# Pairing a minibinder with the strands of Nodulation protein L

An exposed β-strand poses a particular chemical problem. Its backbone offers hydrogen bonds, but water can make those too, so a binder has to line up a strand of its own while fitting its side chains among greasy and charged neighbours. The site on Nodulation protein L from Hypocreomycetidae consisted largely of strands, bordered by loops bearing acidic residues.

Target sequence: MNFGFTVLDTSLVVIGERVMLGPNVHIYSAGHDTSVLSRVKCIEFGHPVRIEDDCWIGGNVTILAGVTIGRGCTVGAGSVVSRSLPPFSVALGSPAKVIKRLPTLEEELADPRNIYHRFPDRS

Starting minibinder, 88 residues: SRPRVILRVHGLPITMVIDDPDFRPEAERVERDPDAPPSDRSALRVTLFYERDGEPREVTFDGRELTSASMERKMRAAGIDSVRVVVQ

The predicted pose of the binder on its target:
């Protein structure tokens, strides 16, 4: 089940499963090409932004071109993600920085005290 | 699980959605005839660079092919069946 996002302004976006996007998430399409020669020749390249499975992207987040947000990341609202984030991380800020690491899914499944074992799988 | 790939063709009102787990986009190149009006889609050439099953592939759409039917047909001919294209 995918929940809404309000704006995508990029050439290539890969969004994994169970990704949640807050409102007004902006994804840039031309993050690093500053070449004047490319503009003179009318040739433009786009590079993908990848948001892997199980990410929660807060509202008003900006994601720059070529960034991969690893599986299971949470990105705080209002952040600017200018560099790729490793999996299972919480990141905030402008530029976004990892402030906390999270257990992997495997680690959560192995923890018998995790409260989410009580709920059925959503398939 | 099925990853959703959303491709916005850079600078154009075209959205391609691909639900194919073996499809991994790598880059997009847009070439424009500098002598044509900026609004003239027939003067564009769009190339998608991607991997499929670990092999690099590419597909090119000439400007006349920048329609939902043509783009979907060409992607399906390349073996990518779960594709939808919206041209605004």
């Amino acid at each position: 089940m995918n929940f809404g996002f309000t704006v995508l302004d990029t050439s290539l976006v890969v969004i994994g499963e169970r990704v949640m996007l807050g409102p007004n998430v902006h994804i840039y399409s031309a993050g690093h090409d500053t070449s004047v020669l490319s503009r003179v020749k009318c040739i433009e390249f786009g590079h993908p932004v990848r948001i892997e499975d199980d990410c929660w992207i807060g509202g008003n987040v900006t994601i720059l071109a070529g960034v991969t947000i690893g599986r299971g990341c949470t990105v705080g609202a209002g952040s600017v993600v200018s560099r790729s984030l490793p999996p299972f991380s919480v990141a905030l800020g402008s530029p976004a920085k990892v402030i906390k690491r999270l257990p992997t899914l495997e680690e959560e499944l192995a923890d018998p005290r995790n409260i989410y074992h009580r709920f059925p799988d959503r398939s | 699980s099925r990853p959703r790939v959303i491709l916005r063709v850079h600078g154009l009102p075209i959205t391609m959605v691909i639900d194919d787990p073996d499809f991994r986009p790598e880059a997009e190149r847009v070439e424009r005839d500098p002598d044509a009006p900026p609004s003239d889609r027939s003067a564009l050439r769009v190339t998608l660079f991607y991997e499929r099953d670990g092999e690099p592939r590419e597909v090119t759409f000439d400007g006349r092919e920048l329609t939902s039917a043509s783009m979907e047909r060409k992607m399906r001919a390349a073996g990518i069946d779960s594709v939808r294209v919206v041209v605004q």

All structures and outcomes here were computed, so gains and losses reflect predictions rather than measured affinities.

In the starting model, the binder's first strand ran along target residues T10 to E17, and its third strand followed target C42 to R50. Each variant was compared with the baseline, the best design up to that point. Residues belong to the binder unless labelled as the target's.

## I6W/V30K

I6, in the first strand, paired its backbone with target V13 and rested against target I15. V30, in the third, paired with target E44. Mutating both was predicted to be severely damaging. No reliable pose emerged, leaving no new contacts to inspect. Tryptophan's bulk or lysine's charge may have disrupted strand pairing, but their effects could not be separated.

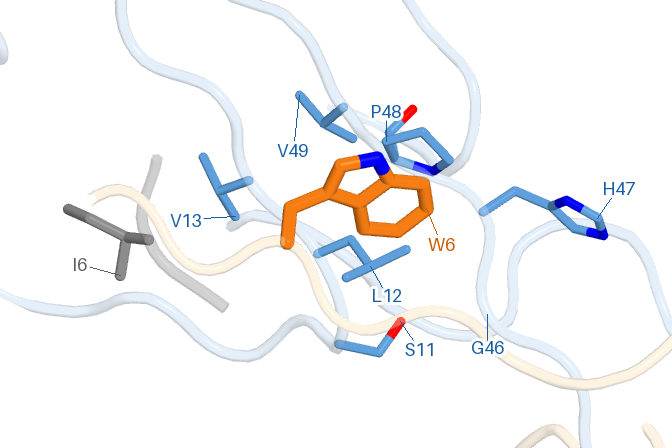
I6W overlaid on the earlier pose near target L12, V13 and P48, with the old side chain gray, the new one orange and target residues blue. These views use one predicted model apiece and draw its polar contacts as dashes; the discussion ignores those that don't recur across predictions.

## E31A

The third-strand glutamate E31 lay against target I43. Trimming it to alanine was expected to reduce affinity sharply, and the binder could not be placed with confidence. Lost packing or alanine's weak preference for strands may have contributed, though neither clearly explained so large an effect.

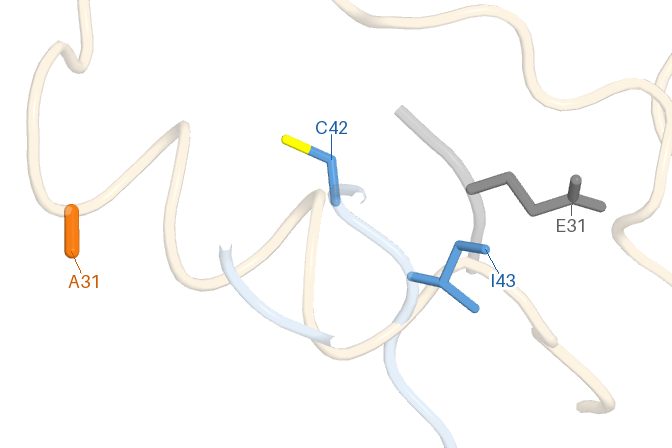
E31A superimposed on the earlier pose, beside target C42 and I43.

## P3A/R8H

In the first strand, P3 only grazed target I15, G16 and E17, while R8 touched target T10 and paired with the backbone of target S11. The double mutation brought a predicted gain and became the baseline.

H8 kept the pairing, added a hydrogen bond to target S11 and leaned on target V7. A3 made little contact, but R2 now packed against target E17, while P25 lost its packing with target L12. Removing proline may have relaxed the strand, although either mutation could have been responsible.

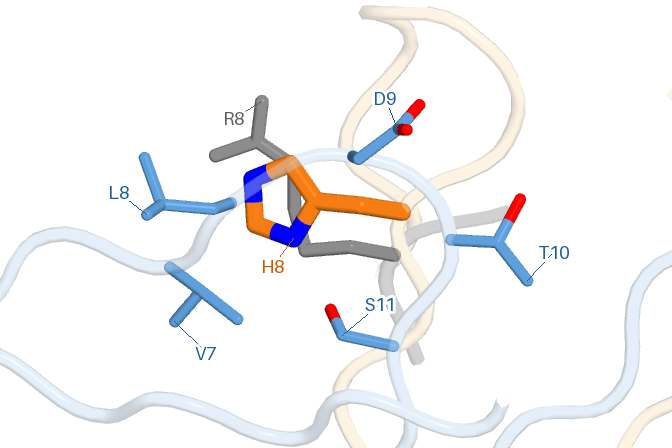
R8H with the target segment from V7 to S11.

## R2Y

Near the start of the first strand, R2 lay against target E17 and made a backbone hydrogen bond to it. With tyrosine there, predicted affinity was much lower. The hydrogen bond survived but the packing did not, suggesting that a stiff aromatic ring suited this acidic loop residue less well than a flexible polar chain.

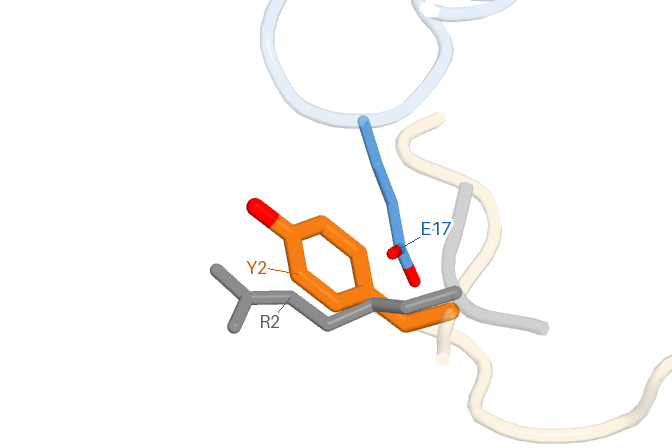
R2Y next to target E17.

## E28V

E28 joined the third strand to target G46 through backbone hydrogen bonding. Valine was predicted to be advantageous and was carried forward.

V28 preserved that pairing and also packed against the glycine. Elsewhere, loop residue H10 paired with the backbone of target D9, and V30 reached target T10. Glycine leaves room for a neighbouring side chain, and a nonpolar one probably filled it more comfortably than a carboxylate.

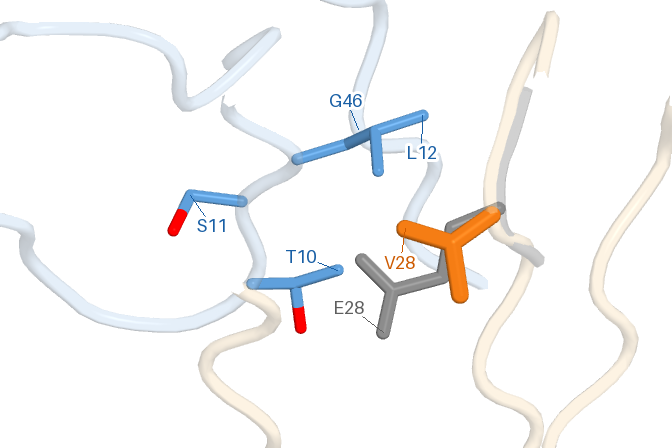
E28V among target T10, S11, L12 and G46.

## R32Q

Farther along the third strand, R32 both paired with and packed against target C42. A switch to glutamine left predicted affinity essentially unchanged, so the baseline kept arginine. Q32 made the same contacts, which implied that they did not depend on a positive charge.

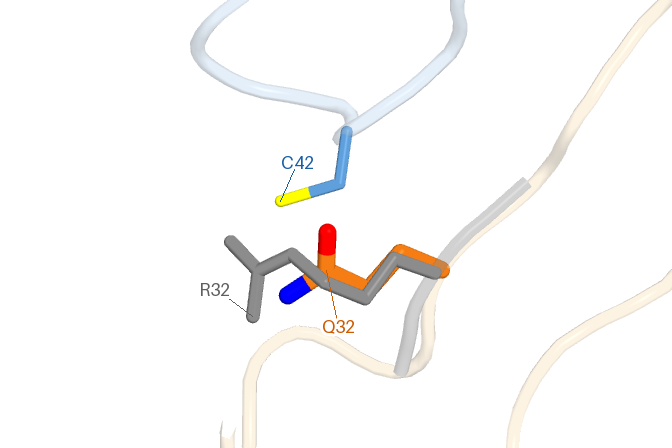
R32Q alongside target C42.

## H8R

This variant restored the original arginine in place of H8, which touched target V7 and paired with target S11. The reversal was predicted to be harmless but no improvement, and H8 stayed.

R8 held the backbone pairing and traded the packing for a salt bridge to target D9, perhaps an even exchange. That hinted that P3A had driven the earlier predicted gain, although the baseline had since acquired V28.

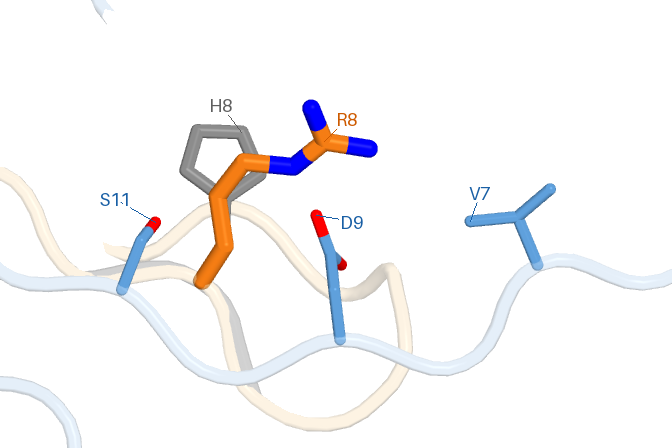
H8R near target V7, D9 and S11.

## R4L/V28H

R4 paired the first strand with target I15, and V28 paired with and covered target G46. Replacing them together produced a large predicted loss.

Both backbone pairings nevertheless persisted. L4 added packing against target I15, while H28 touched target T10, S11, L12 and G46 and made another hydrogen bond to the glycine's backbone. These richer contacts did not explain the result. Burying a polar ring or removing arginine's charge may have carried a cost, but neither mutation was tested alone.

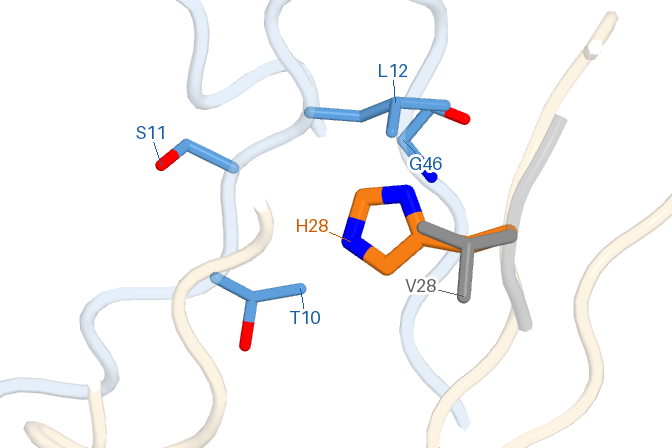
V28H surrounded by target T10, S11, L12 and G46.

## L7F

L7, in the first strand, made a hydrophobic contact with target L12. Phenylalanine was predicted to be harmful. It still met that leucine, but H10 lost its backbone bond to target D9, and R24 lost a salt bridge to target E52. The broad, rigid ring may have nudged the binder enough to disturb contacts some distance away.

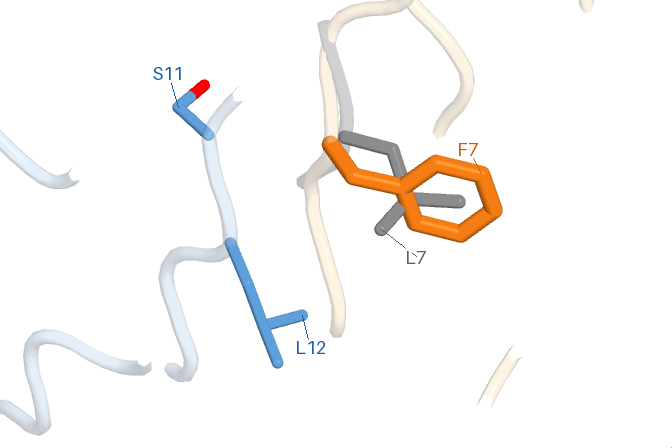
L7F beside target S11 and L12.

## E31F

In the current baseline, E31 only brushed target C42 and I43. Putting phenylalanine there was expected to reduce affinity. F31 merely skimmed target K41, C42 and I43, so the contacts offered little explanation. With alanine also disfavoured, glutamate's charge or polarity may have mattered more than its packing.

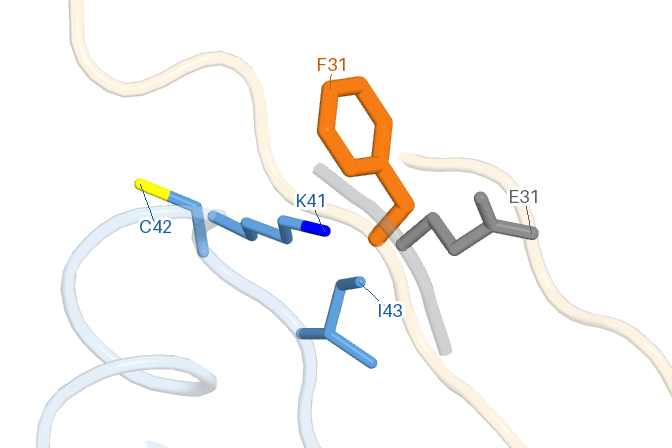
E31F with target K41, C42 and I43.

## P25K

P25, in the third strand, sat against target V14, and its backbone hydrogen-bonded to target R50. Predicted affinity was lower with lysine.

K25 hardly reached target R50, and neighbouring R24 lost its contacts with target R50 and E52. New packing appeared, with V5 and E26 against target V14 and H10 against target L8, but apparently did not compensate. Proline may have held this segment in shape, whereas lysine brought flexibility and a positive charge near the target's arginine.

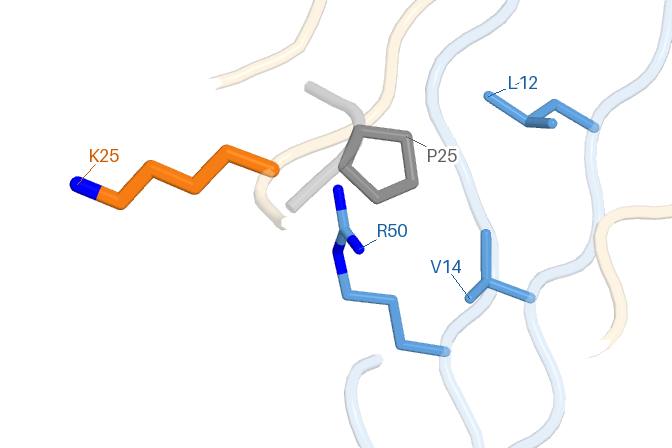
P25K near target L12, V14 and R50.

## A3R

A3 had only a glancing contact with target I15. Arginine was predicted to be tolerated, without a gain that would change the baseline. R3 settled against target G16, I6 reached target F3 and H10 packed against target D9. However, R2 lost its hydrogen bond and packing with target E17, so the changes plausibly cancelled out.

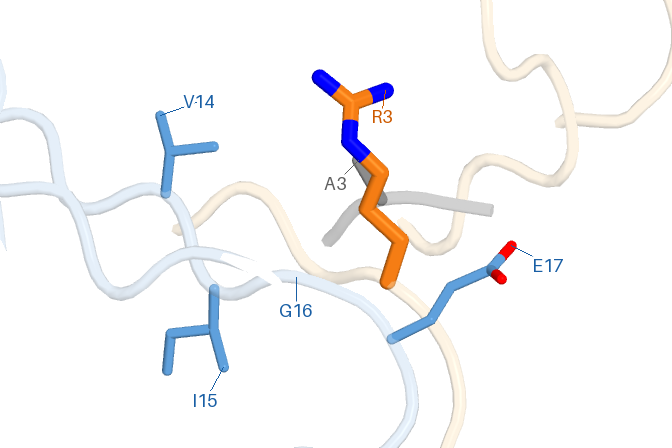
A3R along the target segment from V14 to E17.

## E26D

E26 formed a salt bridge from the third strand to target R50. Shortening it to aspartate made no appreciable difference to predicted affinity, and glutamate was retained. D26 formed the same bridge, suggesting that either chain length could bring a carboxylate within reach.

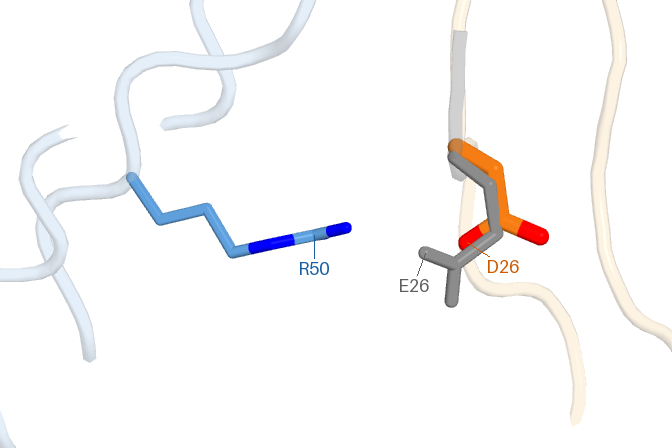
E26D with target R50.

## V28I

V28, paired with and packed against target G46, was lengthened by one carbon to isoleucine. The prediction was neutral, leaving valine in place. I28 kept both interactions, and E31 gained packing against target I43. There seemed to be room for a slightly larger aliphatic group, but no reward for it.

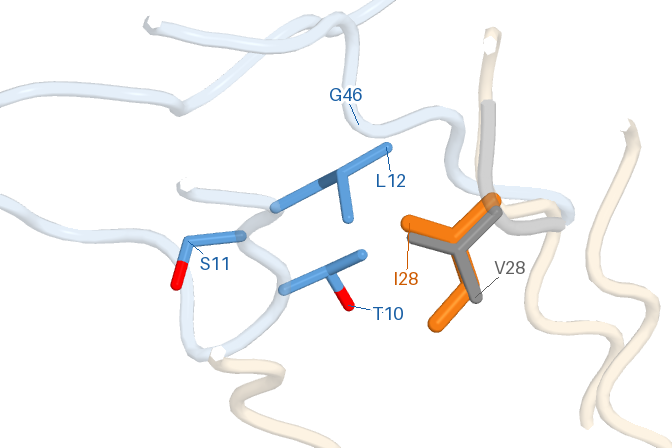
V28I amid target T10, S11, L12 and G46.

## R2Q/L7M

These first-strand mutations replaced R2, which touched and hydrogen-bonded to target E17, and L7, which rested on target L12. Together they were predicted to be harmless, and the baseline stood.

Q2 and M7 reproduced the old contacts. Unlike the aromatic residues tried at these positions, glutamine and methionine are slender and flexible, which may have let them fit. Position 2 did not appear to require a positive charge, at least in this combination.

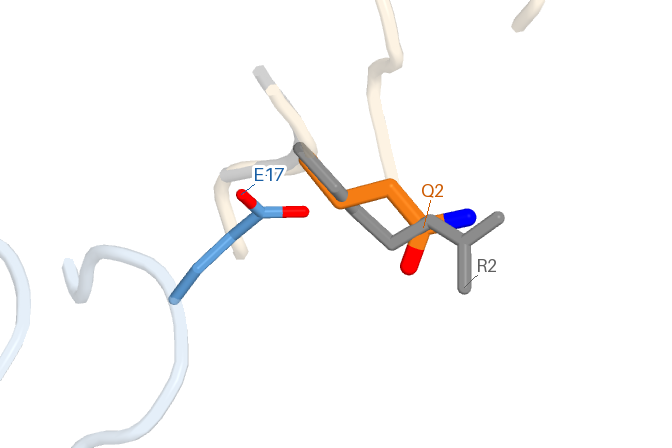
R2Q beside target E17.

## V28L

Here leucine replaced the valine lying over target G46. Predicted affinity stayed about level, so V28 remained. L28 kept the backbone pairing but shifted its packing to target L12, a contact that L7 lost. The two binder leucines may simply have exchanged roles.

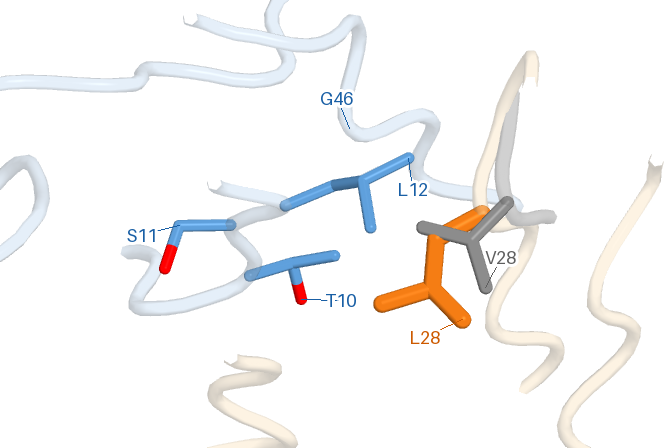
V28L shown with target T10, S11, L12 and G46.

## A3Q

A3, still only just in contact with target I15, was changed to glutamine. This mutation was expected to enhance affinity and was adopted. Q3 did no more than graze target V14 and I15, so direct contacts did not account for the result. Glutamine may have supported the strand better than alanine while sparing the neighbouring R2 contacts that were lost with arginine.

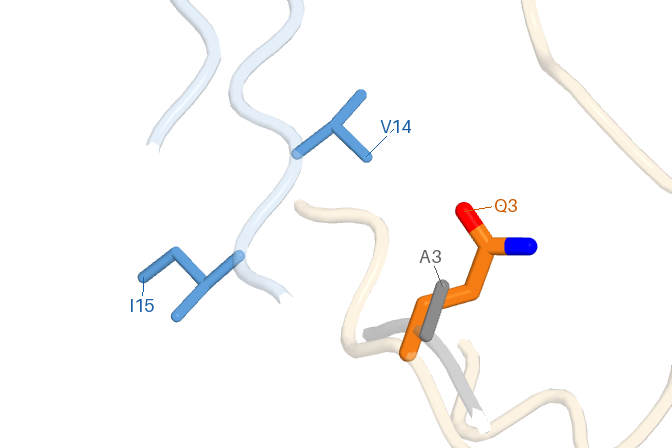
A3Q next to target V14 and I15.

## What this target wants from a binder

The best design carried P3Q/R8H/E28V relative to the start. Its interface was modelled with confidence, and its predicted affinity was far higher.

Final sequence: SRQRVILHVHGLPITMVIDDPDFRPEAVRVERDPDAPPSDRSALRVTLFYERDGEPREVTFDGRELTSASMERKMRAAGIDSVRVVVQ

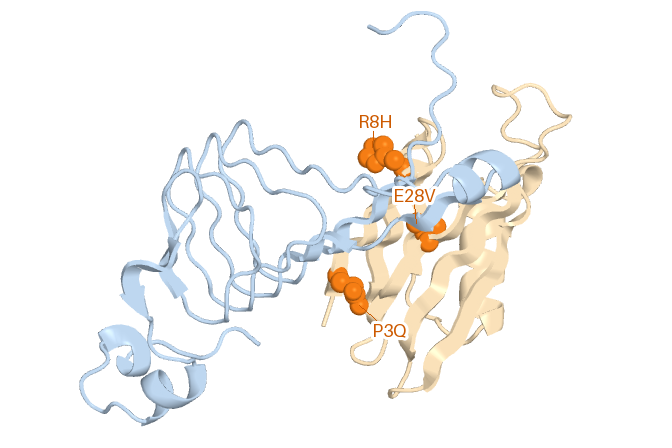
The whole final complex, with the target pale blue, the binder pale orange and side chains that differ from the start as orange spheres.

The predictions favoured two binder strands paired with the target's backbone. Positions 2, 4, 6 and 8 matched target E17, I15, V13 and S11, with H10 extending the run to target D9. Positions 28, 30 and 32 matched target G46, E44 and C42.

Within that frame, the models preferred an aliphatic residue at 28, where valine, isoleucine and leucine were comparable. Against target L12, position 7 suited leucine, or methionine when accompanied by Q2. Near target R50, they favoured proline over lysine at 25 and accepted either acid at 26. Flexible polar side chains suited 2 and 32, and either histidine or arginine served at 8. Glutamine at 3 and glutamate at 31 were preferred despite their modest contacts.

The predictions argued against aromatic replacements at 2, 7 and 31, alanine at 31, and the combinations I6W/V30K and R4L/V28H. Extra contacts alone were a poor guide: the favoured designs had side chains that fitted their surroundings while keeping both strands paired.